# Designing an antibody Fv against a DUF1499 domain-containing protein

The target, a DUF1499 domain-containing protein from Alphaproteobacteria: MDFKTFKLTRKPNQFLIAPEGHCQNATPHAAPKTYSVDAQKLEDTFADVALAEPRVTRKQADDGQREFVQRSALMRFPDTITFEAMDLGDGSSTFAIYSRSKVGHSDLGVNRKRIESWLKKLDAALT

The starting Fv, with each chain numbered sequentially: VH: EVQLQQSGAELVKPGASVKLSCTASGFTFTDDKMHWVKQRPEQGLEWIGRIDPFDGYTKYDPKFQGKATITADTSSNTAYLQLSSLTSEDTAVYYCAREGPALYWGQGTTLTVSS VL: DIVLTQSQKFMSTSVGDRVSVTCKASQNINSNLAWYQQKPGQSPKALIYSASKRASGVPDRFTGSGSGTDFTLTISNVQSEDLAEYFCQQDYTAPMTFGGGTKLEIK

Folding the sequences together gives this model.
Amino acid sequence: MDFKTFKLTRKPNQFLIAPEGHCQNATPHAAPKTYSVDAQKLEDTFADVALAEPRVTRKQADDGQREFVQRSALMRFPDTITFEAMDLGDGSSTFAIYSRSKVGHSDLGVNRKRIESWLKKLDAALT
Amino acid sequence: EVQLQQSGAELVKPGASVKLSCTASGFTFTDDKMHWVKQRPEQGLEWIGRIDPFDGYTKYDPKFQGKATITADTSSNTAYLQLSSLTSEDTAVYYCAREGPALYWGQGTTLTVSS
Amino acid sequence: DIVLTQSQKFMSTSVGDRVSVTCKASQNINSNLAWYQQKPGQSPKALIYSASKRASGVPDRFTGSGSGTDFTLTISNVQSEDLAEYFCQQDYTAPMTFGGGTKLEIK
């Protein structure tokens, strides 16, 4: 996906974290933290966190992006998670992440809770 | 059942253009990216690019930029590969593939460019 | 571009044997490697994704192993229908790249 040009929908079934200026046509819901590892390490560690979660399937990689689908336990409804790591030029890194549902109007906070949970696990894996 | 049905074999002259098609069934077309891959006996498999049918976003191998154009039509569940300014180097089998955990391939389309 | 090298272009084996097909990446790709089987006159079919996970309907005699740069597809108890060419593919970063292939012959 293209973080620079995409637009958020009006549905409350998505959650976006991105650095200032990274999204030209969408307002992030929160700002990312920075990490004292390079973008490749950050991206690979995030992928490990995501794939350890139940009912998560990876999609093909893209330059600096990883994409995953998590399906709900009962109805198998798909949510898509896109993660993009980026170097800050000093050996540190930050990220953009977008989690969204393809079906329904409301996700009952699932996309926000997923990101918050996975980022907590990412922080622990890098400490 | 997931199926990818590709268009029939093509015989074309150098300098022409061709548009190959890949019609999908058995899955939600906008859920999965569609890839195109070129196969020649001595050069093996070469990734051309992919499209996300949900938003039309494309990614190409730089070697195929200007040669290949990938499009999708969500009303017909069909992905297309257009190849321009054909040469003998474009003679190959072309596969479409659905992106899952791995790639799931169509039957292939043989393109022959003959002068 | 990430280069995938399958050093064995041809392998010959017998029914019931165990064979290993290798793939080496030019850089670390973690576990972002798939294996495909292409039988004569057919399109490729997915065998393994994420280095070690079997695709749906693939017999358990096909196993994938490795991470980083060195990967192996192992076929235990080789069957006559395993006559094919085997390709590795990385999906760590675009452009997606493929190994040169390994042709397996069954005596």
């Amino acid at each position: 996906m293209d973080f620079k040009t995409f637009k958020l929908t009006r549905k409350p079934n998505q959650f976006l974290i991105a650095p200032e200026g990274h999204c030209q046509n969408a307002t992030p819901h929160a700002a990312p933290k920075t990490y004292s590892v390079d973008a490749q390490k950050l991206e690979d560690t995030f992928a490990d966190v995501a794939l350890a979660e139940p009912r998560v399937t990876r999609k093909q990689a893209d330059d600096g992006q990883r994409e995953f689908v998590q399906r709900s336990a009962l109805m198998r409804f798909p949510d898509t998670i896109t993660f993009e790591a980026m170097d800050l030029g000093d050996g540190s890194s930050t990220f953009a992440i977008y989690s969204r549902s393809k079906v329904g109007h409301s996700d009952l906070g699932v996309n926000r809770k997923r990101i918050e949970s996975w980022l907590k696990k990412l922080d622990a894996a890098l400490t | 059942e997931v199926q990818l049905q590709q268009s029939g074999a093509e015989l074309v002259k150098p300098g022409a253009s061709v548009k190959l098609s890949c019609t999908a069934s058995g899955f939600t077309f906008t859920d999965d990216k569609m890839h195109w891959v070129k196969q020649r006996p001595e050069q093996g498999l070469e990734w051309i690019g992919r499209i996300d049918p949900f938003d039309g976003y494309t990614k190409y191998d730089p070697k195929f930029q200007g040669k290949a154009t990938i499009t999708a039509d969500t009303s017909s569940n069909t992905a297309y590969l257009q190849l321009s300014s054909l040469t003998s180097e474009d003679t190959a089998v072309y596969y479409c593939a659905r992106e899952g955990p791995a790639l799931y391939w169509g039957q292939g389309t043989t393109l022959t460019v003959s002068s | 571009d990430i280069v995938l090298t399958q050093s064995q272009k041809f392998m010959s084996t017998s029914v019931g044997d165990r064979v290993s097909v290798t793939c080496k990446a030019s850089q670390n790709i973690n576990s972002n490697l798939a294996w495909y089987q292409q039988k004569p006159g057919q399109s490729p079919k997915a065998l393994i994704y994420s280095a070690s996970k079997r695709a749906s309907g693939v017999p358990d005699r096909f196993t994938g192993s490795g991470s980083g740069t060195d990967f192996t597809l192992t076929i235990s108890n080789v069957q006559s229908e395993d006559l094919a060419e085997y390709f590795c593919q990385q999906d760590y970063t675009a452009p997606m790249t493929f190994g040169g292939g390994t042709k397996l012959e069954i005596k």

All structures and binding effects described here were computed, not measured.

## Around target Lys59 and Gln60

The first mutant carried light M96F, replacing a CDR3 methionine that only grazed target Gln60 and Ala61. Per the model, it probably lowered affinity, so it was dropped. The mutant could not be placed reliably on the target, perhaps because a rigid ring fitted less easily than flexible methionine.

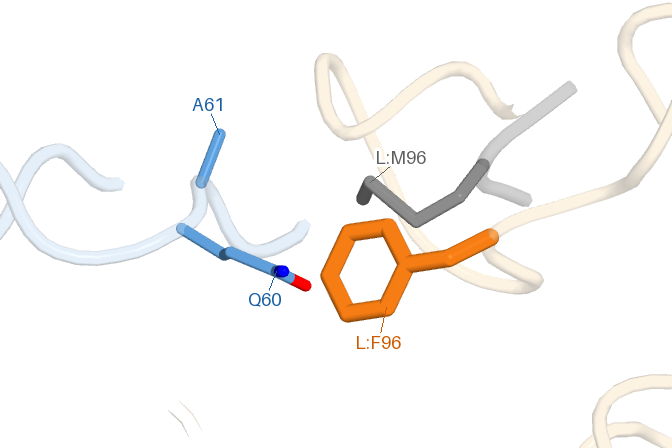
Light M96F near target Gln60 and Ala61, with the old side chain gray, the new one orange and target residues blue. Each close-up shows one of several predicted models, with close polar atoms joined by dashes; the text follows the consensus of the predictions, so the two can differ.

Heavy K33D reversed the charge of a CDR1 lysine that formed a salt bridge with target Glu67. I'd call it a big winner for predicted binding, and it became the parent sequence. Asp33 paired with target Lys59, which heavy Asp32 released, while heavy Trp47 and Arg50 gained contact with target Gln60. Removing a positive charge near target Lys59 may have mattered more than the new bridge.

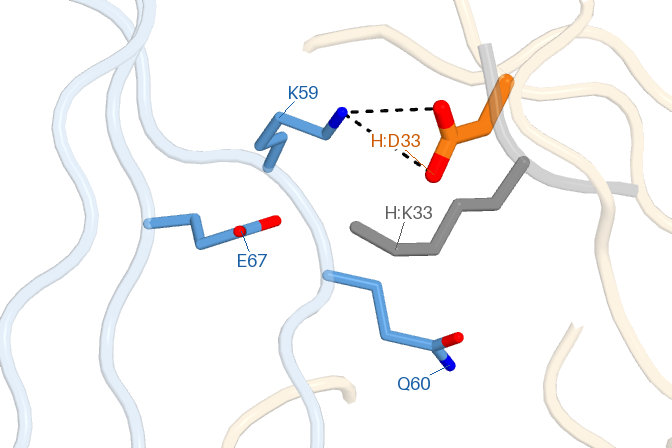
Heavy K33D with target Lys59, Gln60 and Glu67.

## Heavy CDR2

Heavy D52Q neutralized an aspartate paired with target Lys102. The modelled interface became much weaker, and the replacement was discarded. Gln52 hydrogen-bonded to target Lys59 instead, apparently a poor substitute for balancing the charge on Lys102.

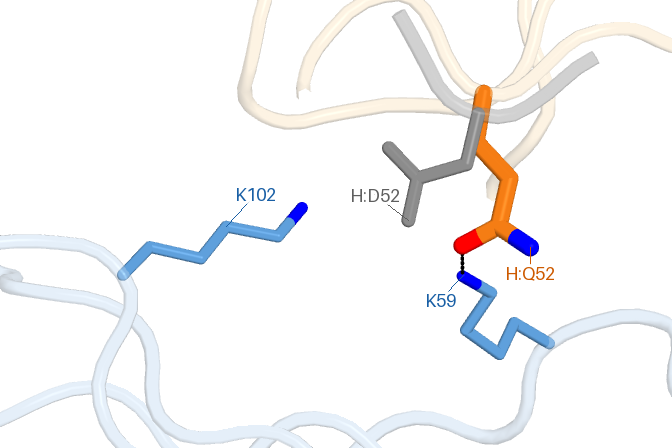
Heavy D52Q with target Lys59 and Lys102.

Heavy Y57W enlarged a tyrosine that rested against target Met1 and Asp62 and hydrogen-bonded to the latter. The predicted complex was far looser than with the parent sequence, which was retained. No dependable binding geometry emerged; tryptophan lacks the hydroxyl and may have been too bulky.

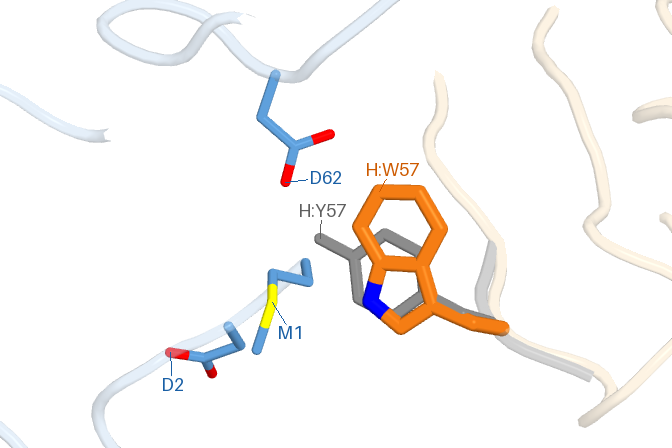
Heavy Y57W laid onto the parent sequence's pose, with target Met1, Asp2 and Asp62.

## Facing target Thr57 and Arg58

Light N32A and light D91E came together. Asn32 had touched and hydrogen-bonded to target Arg58, and Asp91 had done likewise with target Gln60. Per the model, the pair probably boosted affinity, and both were carried forward. Ala32 still lay against Arg58, Glu91 only brushed Arg58 and Gln60, and heavy Glu99 regained contact with Gln60. These contacts did not readily explain the gain, and neither replacement could be credited alone.

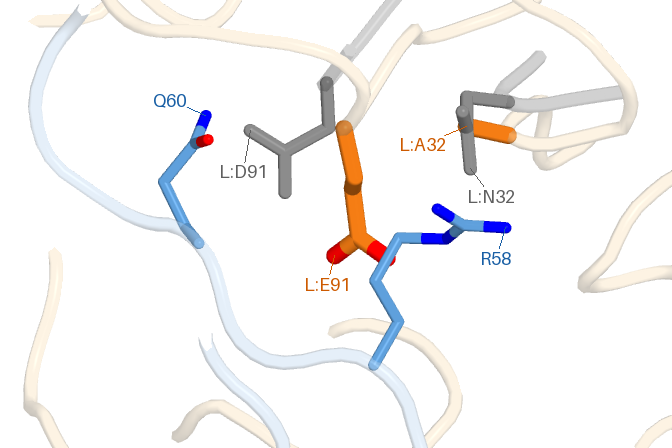
Light N32A and D91E with target Arg58 and Gln60.

Heavy P101N replaced a CDR3 proline lying against target Thr57. I'd call it neutral for predicted binding, and the proline stayed. Asn101 hardly reached Thr57, and light Thr93 lost its hydrogen bond to target Asp63, suggesting that neither contact contributed much.

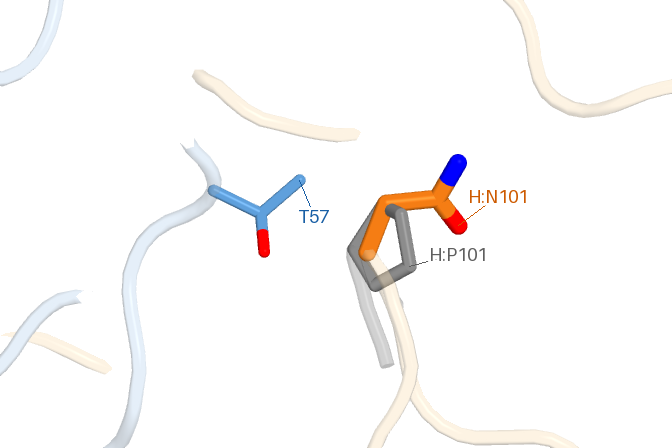
Heavy P101N beside target Thr57.

## Heavy CDR1 and CDR2, and light CDR3

The next mutant combined heavy D32Y and heavy Y57N. Asp32 had been paired with target Arg71, and Tyr57 had held target Met1 and Asp62. Under these replacements, the computed interface became much weaker, and neither was kept. The binder shifted: Tyr32 met target Thr57, Asn57 found no lasting partner, and heavy-chain contacts with target Gln60 and Lys102 were lost. Either replacement could have been responsible, although trouble at position 57 would agree with Y57W.

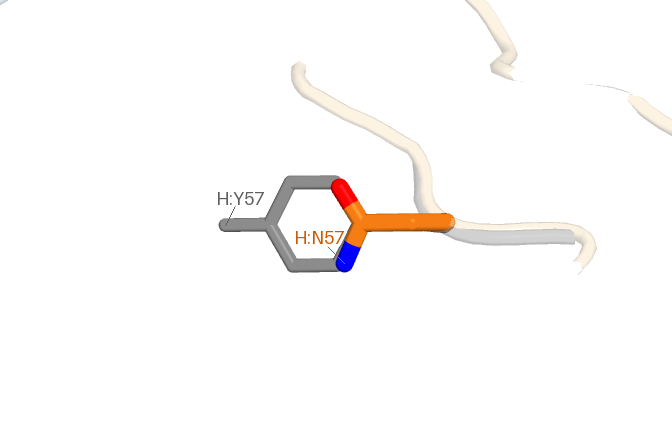
Heavy Y57N, with the old binder laid onto the new pose and no target residue close enough to draw.

Heavy R50L was paired with light Y92I. Arg50 had touched target Gln60 and formed a salt bridge with target Asp62. Tyr92 had hydrogen-bonded to target Gln40, Asp44 and Arg66, and leaned on Arg66. The predicted complex was far looser, so the parent sequence stood. The mutant's placement was too uncertain to assign contacts. Aliphatic side chains cannot make those polar interactions, a plausible cause, but the two effects could not be separated.

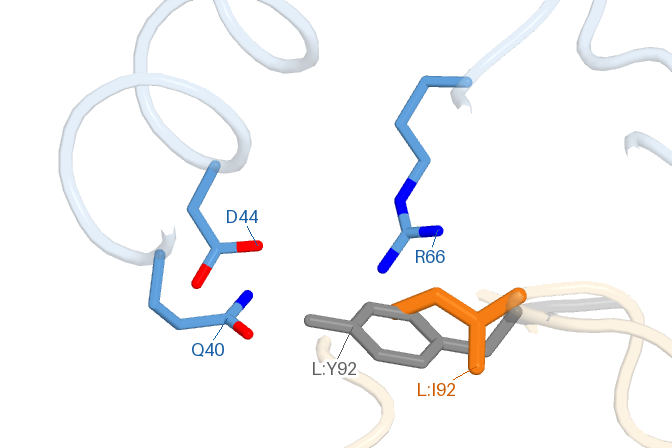
Light Y92I laid onto the parent sequence's pose, with target Gln40, Asp44 and Arg66.

Heavy D31F replaced an aspartate that bridged to target Arg71, touched target Pro78 and made a backbone hydrogen bond to target Lys102. Per the model, it probably raised affinity, and it joined the parent sequence. Phe31 kept the backbone bond and nestled against target Phe77, Pro78 and Val103. Covering this hydrophobic patch evidently outweighed the lost salt bridge.

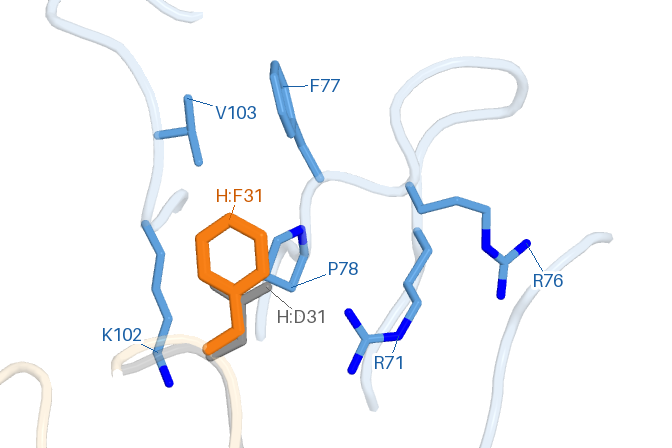
Heavy D31F with target Arg71, Arg76, Phe77, Pro78, Lys102 and Val103.

Heavy F31Y added a hydroxyl to that ring, while light Y92D replaced the tyrosine bonded to target Gln40, Asp44 and Arg66. I'd call the pair a loser for predicted binding, and it was set aside. Tyr31 kept target Pro78 and Val103 but lost Phe77, and Asp92 traded the tyrosine's network for a salt bridge with Arg66. Either change could have accounted for the decline.

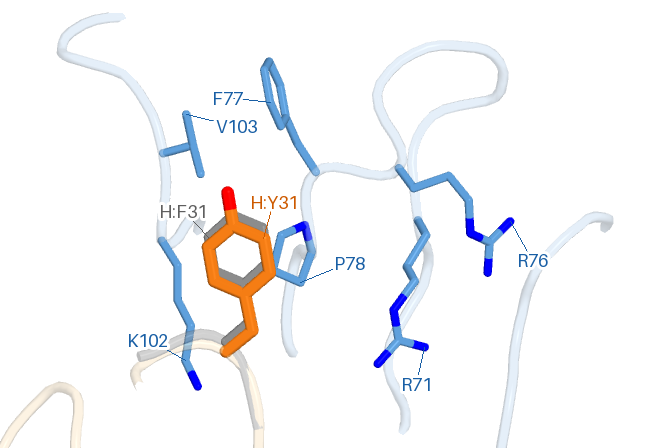
Heavy F31Y with target Arg71, Arg76, Phe77, Pro78, Lys102 and Val103.

## Along target Arg58 to Asp62

Light M96F was tried again, now that Met96 sat firmly against target Gln60. The modelled interface became weaker, so methionine remained. Phe96 contacted target Gln60 and Ala61, but heavy Trp47 lost Gln60, and heavy Arg50 moved toward that residue's backbone and target Ala61 and Glu67. The ring probably crowded its neighbors, which would also fit the earlier result.

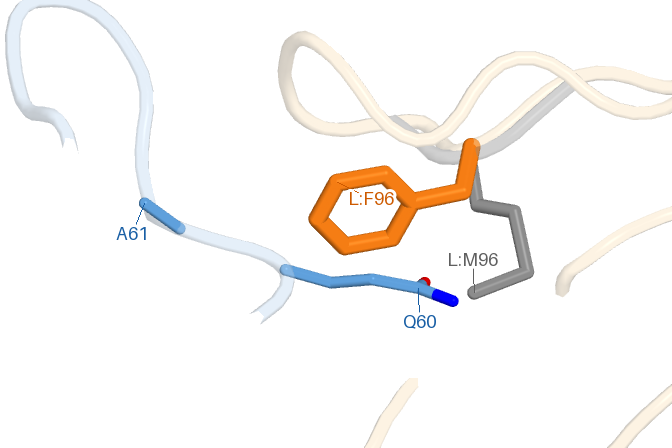
Light M96F with target Gln60 and Ala61.

Heavy R50K exchanged an arginine that engaged target Gln60 and Asp62 but lay near the like charge of target Lys59. The predicted complex was likely no different from that of the parent sequence, which kept arginine. Lys50 only hydrogen-bonded to the Gln60 backbone, while light Glu91 gained a salt bridge with target Arg58. That bridge and reduced repulsion may have offset the lost contacts.

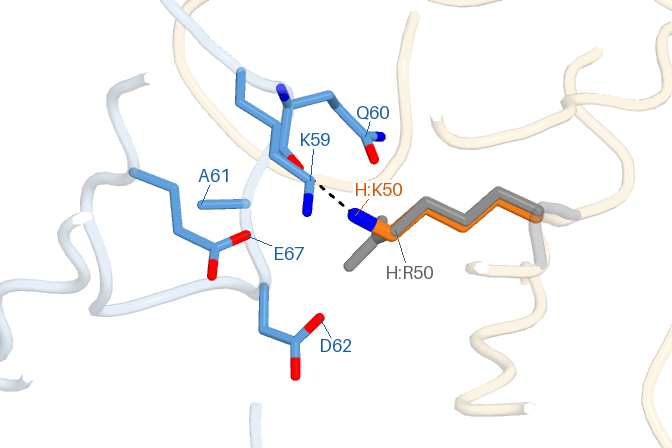
Heavy R50K with target Lys59, Gln60, Ala61, Asp62 and Glu67.

Light S50Y enlarged a CDR2 serine hydrogen-bonded to target Arg58. Per the model, it probably left affinity unchanged, and it was not adopted. Tyr50 lay along Arg58 and bonded to its backbone, but heavy Glu99 lost some contact with target Gln60, possibly an even trade.

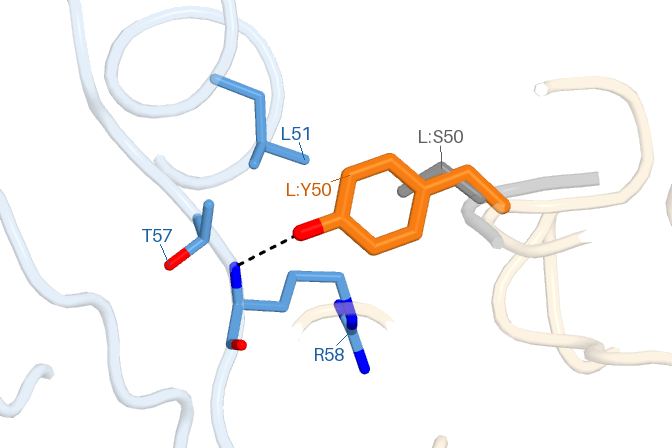
Light S50Y with target Leu51, Thr57 and Arg58.

Heavy D33S removed the carboxylate paired with target Lys59. I'd call it neutral for predicted binding, and Asp33 stayed. Ser33 scarcely touched Lys59, so the bridge appeared dispensable. The large gain from K33D thus probably came mostly from removing lysine.

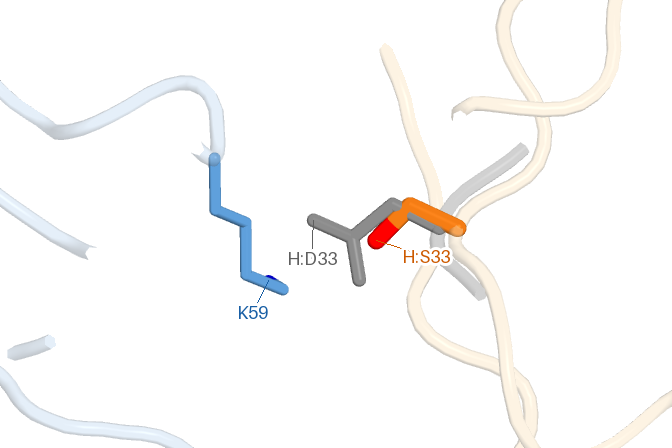
Heavy D33S beside target Lys59.

Light E91Q neutralized a glutamate that only skimmed target Arg58 and Gln60. The computed interface became neither stronger nor weaker, and Glu91 was retained. Gln91 made only faint contact with Arg58, suggesting that charge mattered little here.

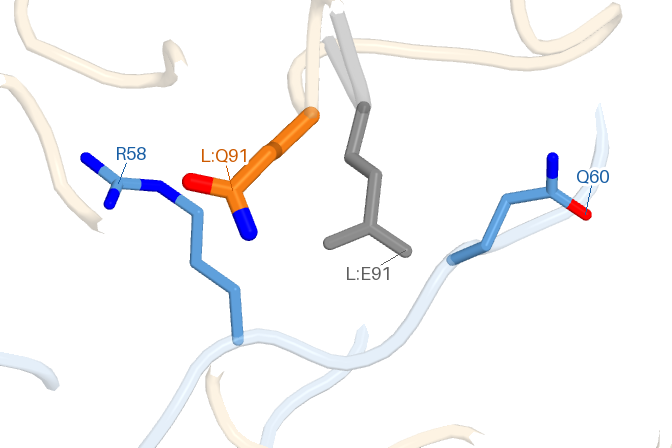
Light E91Q with target Arg58 and Gln60.

## The whole interface

The best design carried heavy D31F and K33D with light N32A and D91E, and was predicted to bind far better than the starting Fv.

Its sequence: VH: EVQLQQSGAELVKPGASVKLSCTASGFTFTFDDMHWVKQRPEQGLEWIGRIDPFDGYTKYDPKFQGKATITADTSSNTAYLQLSSLTSEDTAVYYCAREGPALYWGQGTTLTVSS VL: DIVLTQSQKFMSTSVGDRVSVTCKASQNINSALAWYQQKPGQSPKALIYSASKRASGVPDRFTGSGSGTDFTLTISNVQSEDLAEYFCQQEYTAPMTFGGGTKLEIK

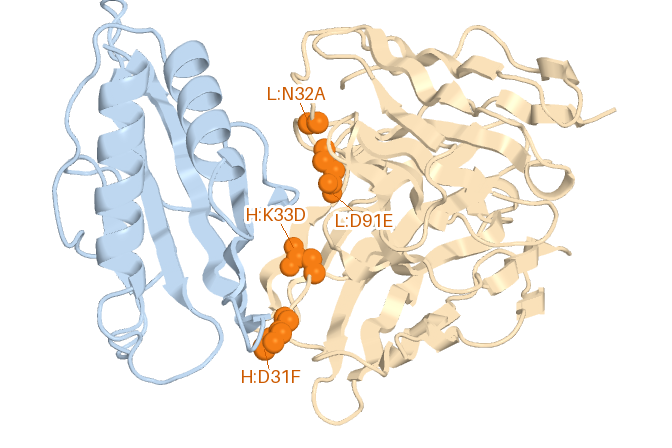
The final complex, with the target pale blue, the binder pale orange and side chains that differ from the start as orange spheres.

The predictions favored phenylalanine at heavy 31 for the hydrophobic patch of target Phe77, Pro78 and Val103, and aspartate at heavy 52 for target Lys102. Near target Lys59, heavy 33 did well as aspartate or serine. Heavy Tyr57 suited target Met1 and Asp62, while light Met96 seemed to leave room for heavy Trp47 and Arg50 around target Gln60. Heavy 50 accepted either arginine or lysine.

Evidence from paired replacements was less certain, but favored light Tyr92 for target Gln40, Asp44 and Arg66, heavy Asp32 for target Arg71, and light Ala32 with Glu91 or Gln91 beside target Arg58. Heavy 101 and light 50 tolerated the alternatives tried. The predictions argued against lysine at heavy 33, losing the charge at heavy 52, tryptophan at heavy 57 and phenylalanine at light 96.